Scientist: The target is ribosomal RNA small subunit methyltransferase G from Rhodobacterales: MRGVSRETSERLAAYQALVKKWNPRINLIARSTLDQIYDRHIRDSAQLVDMVGLNSGAWADIGSGGGFPGLVAAILRANQPISFSLIESDQRKATFLRACARELALPNVQVHAARIEALKPAAADIVSARALAPLPDLMSYVHRHMKPDGAAWLLKGESWQSEVQDAKVDWRFDFDAHPSQTHDGAAILRITNLSHV

The starting design is a 91-residue minibinder: MSKYDDDDDDDYEDEEDEDEEDDDEDEGGEEEEFTKEEIEVIFEAFREDLEAGDPEGIGQLLKLIKSFNADELEEFLELFAEYLEKKARRR

Modelled complex:
Amino acid sequence: MRGVSRETSERLAAYQALVKKWNPRINLIARSTLDQIYDRHIRDSAQLVDMVGLNSGAWADIGSGGGFPGLVAAILRANQPISFSLIESDQRKATFLRACARELALPNVQVHAARIEALKPAAADIVSARALAPLPDLMSYVHRHMKPDGAAWLLKGESWQSEVQDAKVDWRFDFDAHPSQTHDGAAILRITNLSHV
Amino acid sequence: MSKYDDDDDDDYEDEEDEDEEDDDEDEGGEEEEFTKEEIEVIFEAFREDLEAGDPEGIGQLLKLIKSFNADELEEFLELFAEYLEKKARRR
Repeated sequence: MRGVSRETSERLAAYQALVKKWNPRINLIARSTLDQIYDRHIRDSAQLVDMVGLNSGAWADIGSGGGFPGLVAAILRANQPISFSLIESDQRKATFLRACARELALPNVQVHAARIEALKPAAADIVSARALAPLPDLMSYVHRHMKPDGAAWLLKGESWQSEVQDAKVDWRFDFDAHPSQTHDGAAILRITNLSHV
Repeated sequence: MSKYDDDDDDDYEDEEDEDEEDDDEDEGGEEEEFTKEEIEVIFEAFREDLEAGDPEGIGQLLKLIKSFNADELEEFLELFAEYLEKKARRR
């Protein structure tokens, strides 16, 4: 992990312990990765967070699940004036995220137990997601919650190139692709200027 | 209309596409108990579903309660009993 403060390191360790504790009950991550939470989930999210240039404003994480990348971002950016909205429709997973925000003392995190399309638009400067849906389907959620001049930061797997081409059928957007340093063939996509064709 | 709840990690191998279908054969290790504070967070998260009789929310709560050990269930039931006592005093 990048050179982080002691407080941030302690929060990340506590978060890992919470994921490990709750996962047998609510299936936050694949059981086979429980011994690898840091390398498979936290480092993966942290590489995205390092690229995001937001210093203040609103960050919405859609389909937040176990908090990857949204809760990791809130931990790493806890000393910045950024409000985090974590959107998760599974009430059990949303409960976990609320327990994390409380235990980790993250007062700038708000959890919404709601379907992405049903929640009032977040008007966020940053929208993030990890593999929530194929990109063509994901674009409507991103468009709903992102400010017109905002950016989406999306963790995508090995199929990201074909998904970008598929999304261009119904969506106009600019994108930058950054190779993942944790998953061969995966990419982090930055999406801007998103509009429906 | 899009269907986003089923596609959490489209290219990652985290296997979150279904509820714990393969969990019956996992290790025999001891699960760490929920603290009293965590049981309170769980109860409060589902309190409105209980009040409204919302079958989806209640169903999700029951799935979680099935994972409770006896101490966790007792703590939860104490909170539920307090809730029912308060509700019984309504006009």

How does it sit?

Colleague: Every structure here is modelled, and every effect on binding comes from calculation rather than experiment. The binder's third helix lays Val41, Ile42, Ala45 and Phe46 across target Trp22 and the helix running from Gln91 to Arg102. Binder Phe34 rests against target Trp22 and Arg25, while binder acids form salt bridges with target Lys21, Arg25 and Arg92. Each new design is made from the best so far, the parent.

Scientist: What does Asp11→Asn/Phe34→Tyr/Glu38→Lys do to the binder?

Colleague: Asp11 has no steady contact, Phe34 meets target Trp22 and Arg25, and Glu38 lies against Trp22 and pairs with Lys21. The design is predicted to bind much more weakly and cannot be placed reliably. Putting lysine beside target Lys21 plausibly turns attraction into repulsion, though the other replacements may contribute.

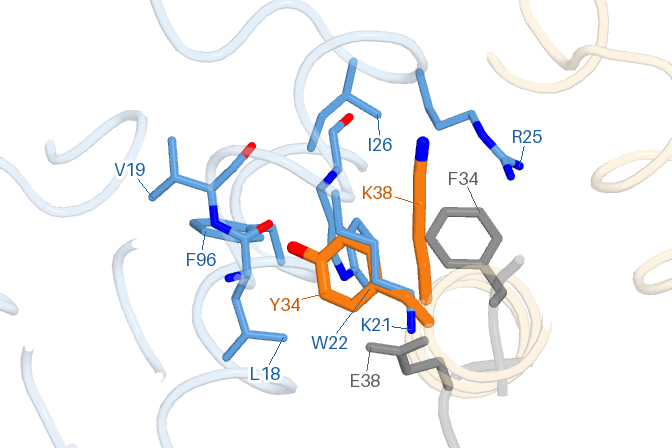
Phe34→Tyr/Glu38→Lys overlaid on the parent's pose near target Lys21, Trp22 and Arg25, with old side chains gray, new ones orange and target residues blue. Throughout, dashed lines are the polar contacts of just the one model drawn; the discussion ignores those that don't recur across predictions.

Scientist: And Tyr4→Ile/Glu38→Pro?

Colleague: Tyr4 has no lasting partner, and Glu38 holds that bridge to target Lys21. The calculation strongly disfavors the pair, leaving the pose uncertain. Proline removes the charge and may also distort the third helix.

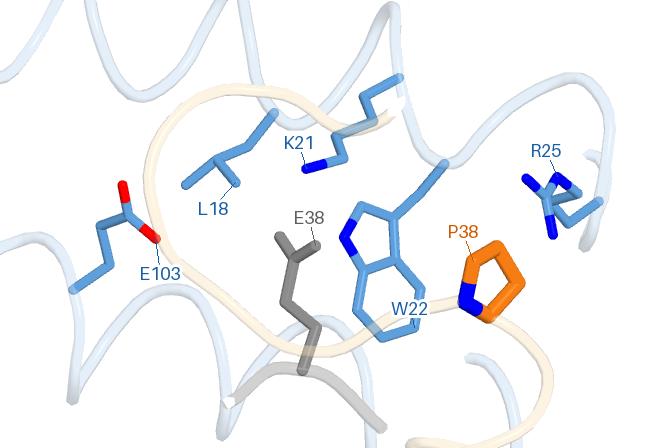
Glu38→Pro overlaid on the parent's pose beside target Lys21 and Trp22.

Scientist: What about Glu31→Val/Ala45→Tyr?

Colleague: Glu31 grazes target Arg25, while Ala45 touches target Thr95 and has a backbone hydrogen bond with Gln91. Binding is predicted to be weaker. The binder docks differently, with Val31 against target Arg102 and Tyr45 among target Lys21, Trp22 and Arg25. Perhaps tyrosine does not fit where alanine sits.

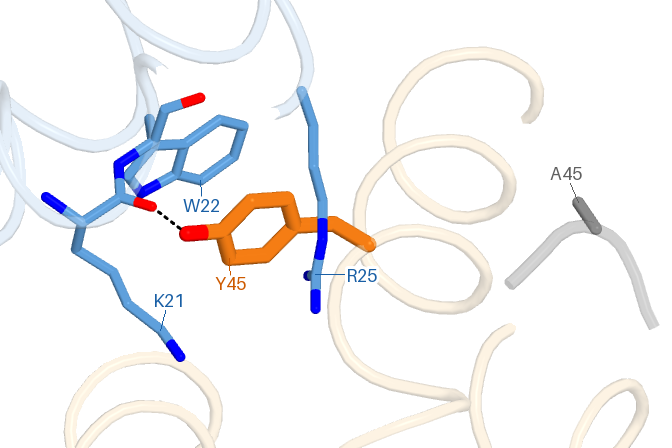
Ala45→Tyr in the variant's pose, with target Lys21, Trp22 and Arg25.

Scientist: How does Asp10→Tyr fare?

Colleague: Asp10, in the first helix, makes no consistent contact. This design is predicted to bind more tightly and becomes the parent. The pose shifts, and Tyr10 settles against target Arg130, Ala131, Leu155 and Lys156, with a backbone-to-backbone hydrogen bond to Ala131. The ring probably buries surface that a short, charged aspartate cannot.

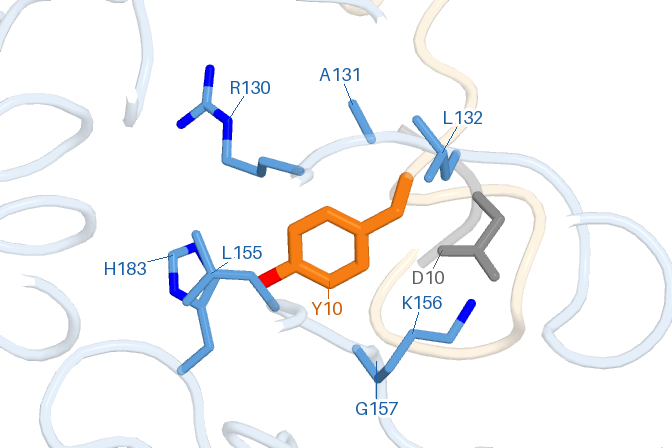
Asp10→Tyr among target Arg130, Ala131, Leu155 and Lys156.

Scientist: What happens with Glu25→Gly/Phe68→Tyr?

Colleague: Glu25, in the second helix, forms a salt bridge with target Arg31, and loop residue Phe68 brushes target Arg25. The pair is predicted to be harmful. Tyr68 still only brushes its neighbor, the bridge disappears, and the shifted binder loses other contacts, including Tyr10's with target Arg130. The missing charge or glycine's flexibility could be responsible.

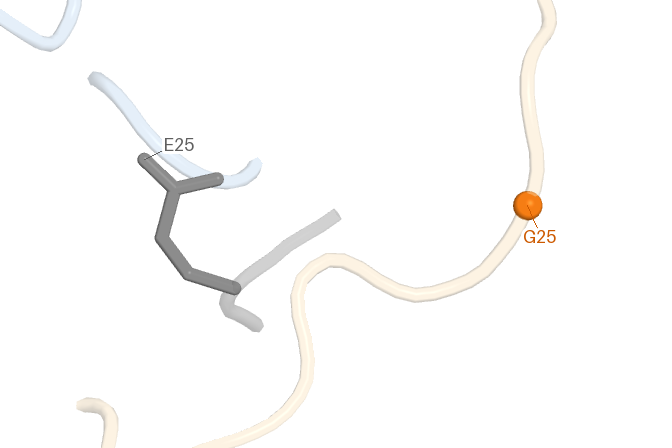
Glu25→Gly, with no target residue near enough to draw.

Scientist: And Glu16→Ala/Gln60→Arg/Leu64→Lys?

Colleague: Glu16, in a loop, touches target Asn27. In the fourth helix, Gln60 and Leu64 both meet target Arg92, the glutamine with a hydrogen bond. Predicted binding is far weaker, and no dependable pose emerges. New positive charges beside that arginine are a likely cause, although none of the replacements is isolated.

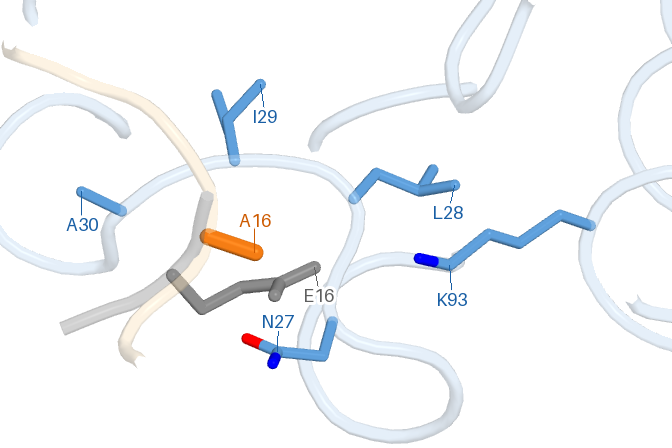
Glu16→Ala near target Asn27, Leu28 and Ile29.

Scientist: What comes of Tyr12→Val/Val41→Trp?

Colleague: Tyr12 lies against target Ala131 and Leu132, bonding to the former through the backbone. Val41 fits against target Arg98 and Ala99. This design is heavily disfavored by the calculation, and its placement is unresolved. Tryptophan may crowd the helix contact, valine may cover too little at position 12, or both.

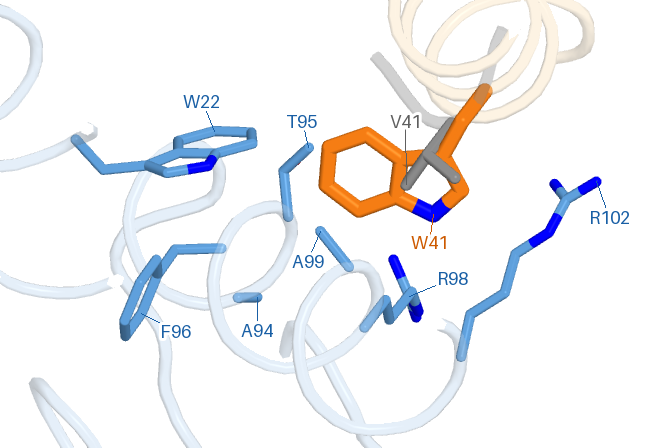
Val41→Trp overlaid on the parent's pose near target Arg98, Ala99 and Arg102.

Scientist: How about Asp5→Lys/Phe68→Gln/Glu72→Tyr?

Colleague: Asp5 has no regular partner, Phe68 skims target Arg25, and Glu72, in the fifth helix, pairs with that arginine. The combination is predicted to be very harmful, with no trustworthy pose. Losing the salt bridge may matter, as may losing a hydrophobic residue that could support the binder's fold.

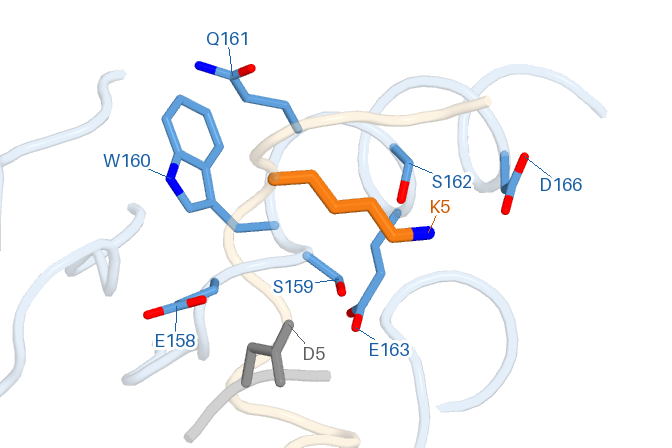
Asp5→Lys overlaid on the parent's pose near target Glu158, Trp160 and Glu163.

Scientist: What does Asp9→Tyr/Ser67→Thr do?

Colleague: Asp9 lacks a steady contact, while Ser67, in the fourth helix, hydrogen-bonds to target Arg25. The calculation favors this design, so both replacements carry forward. In a shifted pose, Tyr9 covers target Ala131 through Pro134 and hydrogen-bonds to Lys156 and Glu163. Thr67 stays against target Arg25, keeping the backbone hydrogen bond. The new contacts suggest the tyrosine matters, but its share cannot be separated.

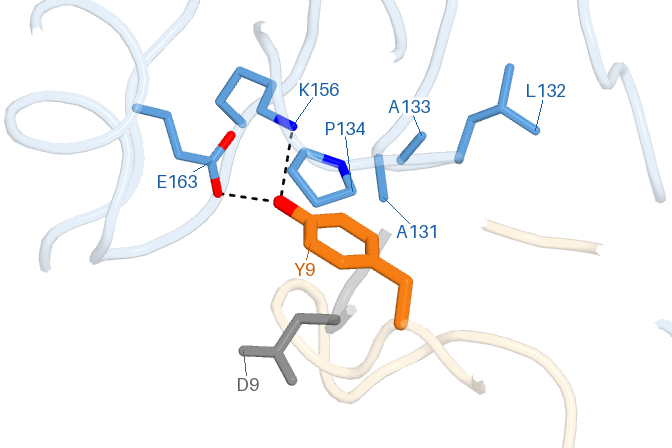
Asp9→Tyr with target Ala131, Pro134, Lys156 and Glu163.

Scientist: And Glu33→Phe/Gln60→Arg?

Colleague: Loop residue Glu33 has a backbone hydrogen bond to target Lys21, and Gln60 now only skirts target Asp90, Gln91 and Arg92. The binder is predicted to bind much more weakly. It docks differently, with Arg60 reaching target Leu18 and Glu103, and Phe33 grazing target Arg98 and Arg102. Both designs containing Arg60 fare badly, consistent with repulsion from target Arg92, though both carry other replacements.

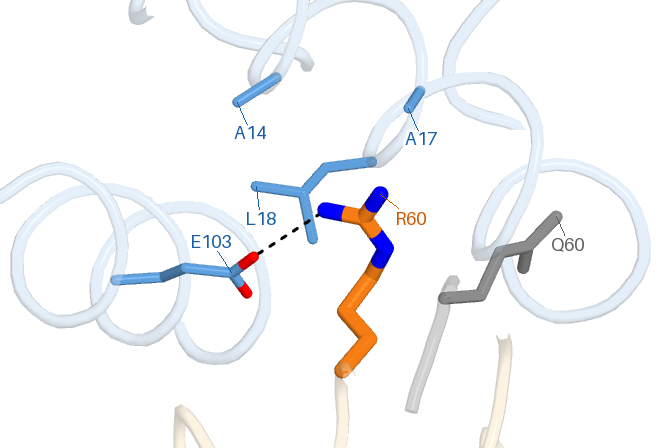
Gln60→Arg in the variant's pose, beside target Leu18 and Glu103.

Scientist: What about Asp14→Ser/Asp17→Glu?

Colleague: Both sit in a loop. Asp14 forms a salt bridge with target Arg40 and hydrogen bonds with Ala30 and His183; Asp17 lightly touches target Asn27, Ile29 and Arg31. The pair is predicted to be harmless, and the parent stays. Neither new residue holds a contact in the shifted pose, so the contacts don't explain why nothing is lost overall.

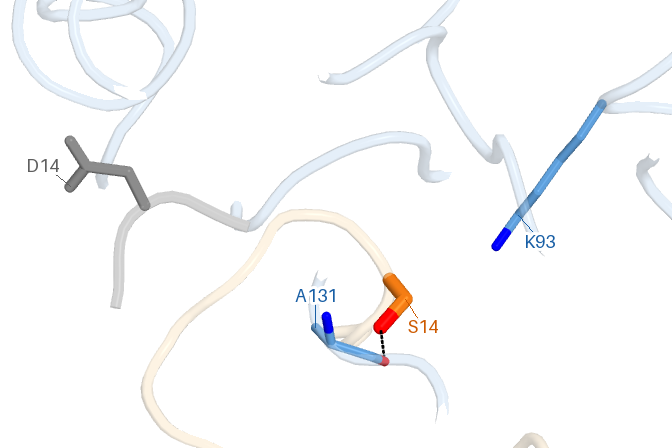
Asp14→Ser in the variant's pose, with target Lys93 and Ala131.

Scientist: How does Glu33→Pro/Val41→Asp turn out?

Colleague: Glu33 has its backbone bond to target Lys21, and Val41 rests on target Arg98 and Ala99. Together the replacements are strongly disfavored by the calculation. In a different pose, Pro33 bonds through the backbone to target Arg25 and Asp41 pairs with target Lys21. A stiffer loop plus a lost hydrophobic contact may undermine the original arrangement.

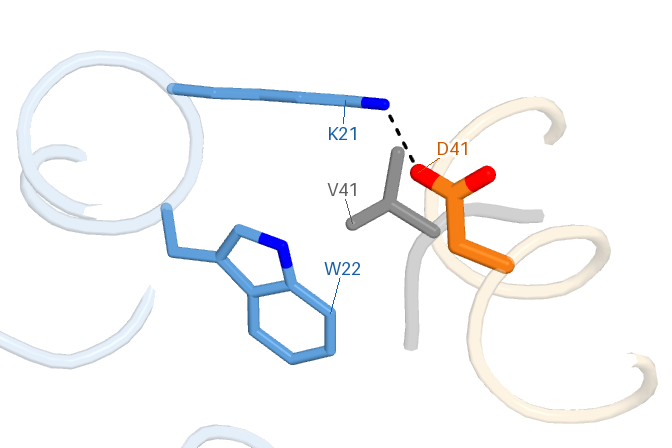
Val41→Asp in the variant's pose, near target Lys21 and Trp22.

Scientist: And Glu33→Pro alone?

Colleague: Starting from that same bond to target Lys21, predicted binding is essentially unchanged, and the parent is kept. Pro33 preserves the bond, presumably because it does not need the glutamate side chain.

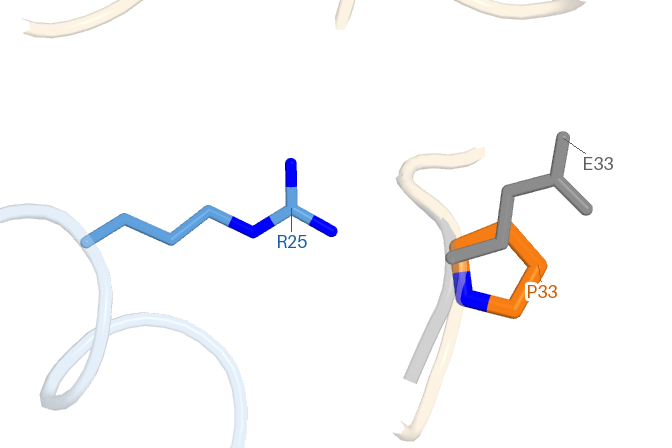
Glu33→Pro near target Arg25.

Scientist: And Val41→Asp alone?

Colleague: Replacing the valine against target Arg98 and Ala99 is also predicted to be neutral, and is not carried forward. Asp41 forms a salt bridge with target Arg102, while binder Glu37 and Glu40 lose their hold on it, so gains and losses may cancel. Two replacements tolerated separately can thus be predicted to be very harmful together.

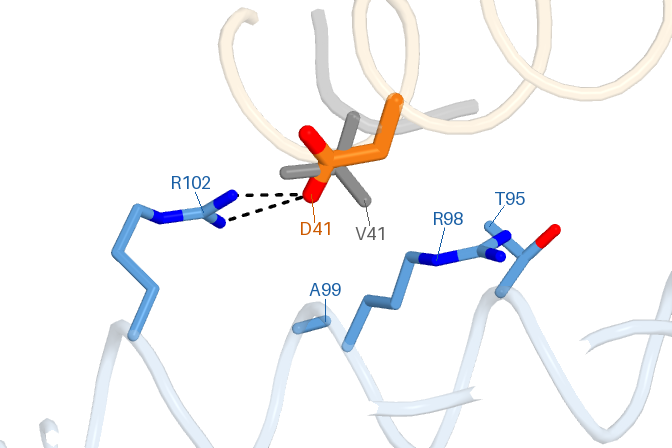
Val41→Asp beside target Arg98, Ala99 and Arg102.

Scientist: What does Asp8→Gly do?

Colleague: Asp8, in the first helix, has no stable contact. The calculation shows no real preference, so the parent remains. Gly8 finds no partner either. As the pose shifts, binder Tyr10 gains target Leu155 and binder Tyr9 loses target Ala131, possibly an even trade.

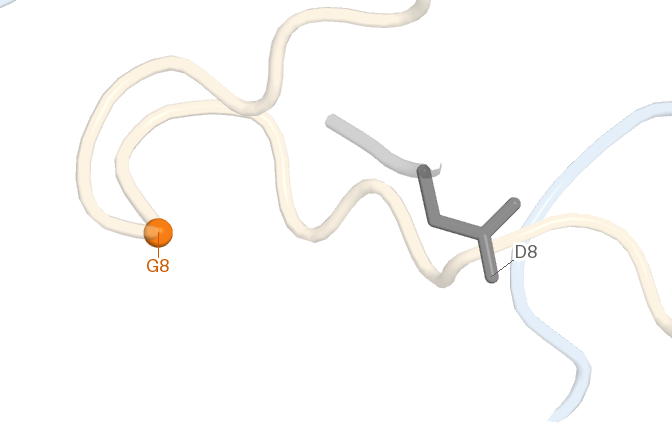
Asp8→Gly, with no target residue within drawing range.

Scientist: And Glu13→Tyr/Asp24→Glu/Glu31→Leu?

Colleague: Glu13 and Asp24 have no steady partners, while Glu31 touches target Pro24 and pairs with Arg25. Tighter binding is predicted, and this becomes the parent. With the pose shifted, Tyr13 lies against target His183 and Asp44, hydrogen-bonding to the latter. Leu31 still touches target Pro24 but gives up the salt bridge, and binder Glu24 stays free. The tyrosine's added surface is a plausible reason, though all three arrive together.

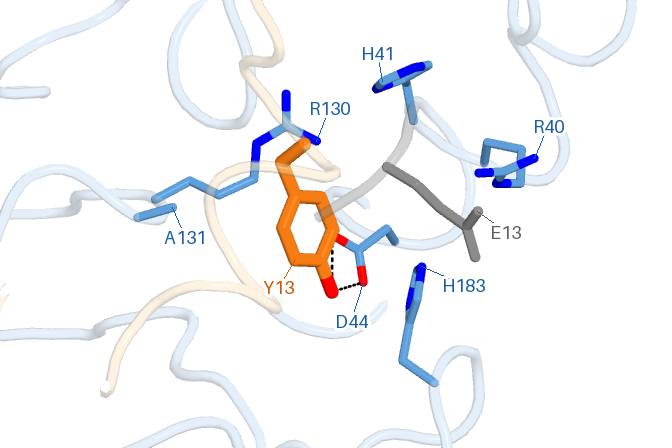
Glu13→Tyr near target Arg40, Asp44 and His183.

Scientist: Which design is best overall?

Colleague: That one, carrying Asp9→Tyr/Asp10→Tyr/Glu13→Tyr/Asp24→Glu/Glu31→Leu/Ser67→Thr. It is predicted to bind far more tightly than the start, with a confidently modelled interface: MSKYDDDDYYDYYDEEDEDEEDDEEDEGGELEEFTKEEIEVIFEAFREDLEAGDPEGIGQLLKLIKTFNADELEEFLELFAEYLEKKARRR

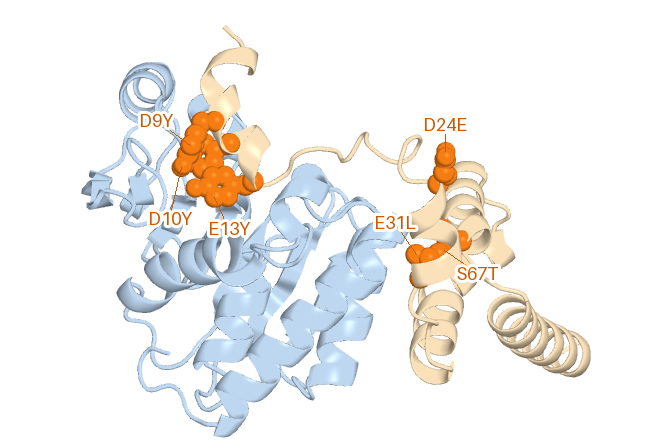
The final complex, with the target pale blue, the binder pale orange and side chains that differ from the start as orange spheres.

Scientist: So what does this target want from a binder?

Colleague: The predictions favor tyrosines in place of idle acids on the first helix, offering both a broad ring and a hydrogen-bonding group. In the best design, Tyr10 meets target Ala131, Lys156 and Gly157, Tyr9 has moved to join Tyr12 and Tyr13 around target His183, and Tyr13 bonds to target Asp44. Only Tyr10's benefit is shown in isolation.

They also favor keeping the original interface: hydrophobic Phe34 and Ile42 against target Trp22, compact side chains at binder positions 41 and 45, serine or threonine at 67 beside target Arg25, and acids at 25, 38 and 72 for target Arg31, Lys21 and Arg25, respectively.

They argue against positive charges facing target Lys21 or Arg92, proline at binder position 38, and bulky rings at 41 or 45, though these warnings all come from combined replacements. They also disfavor pairing binder Pro33 with Asp41, even though each is predicted to be harmless alone.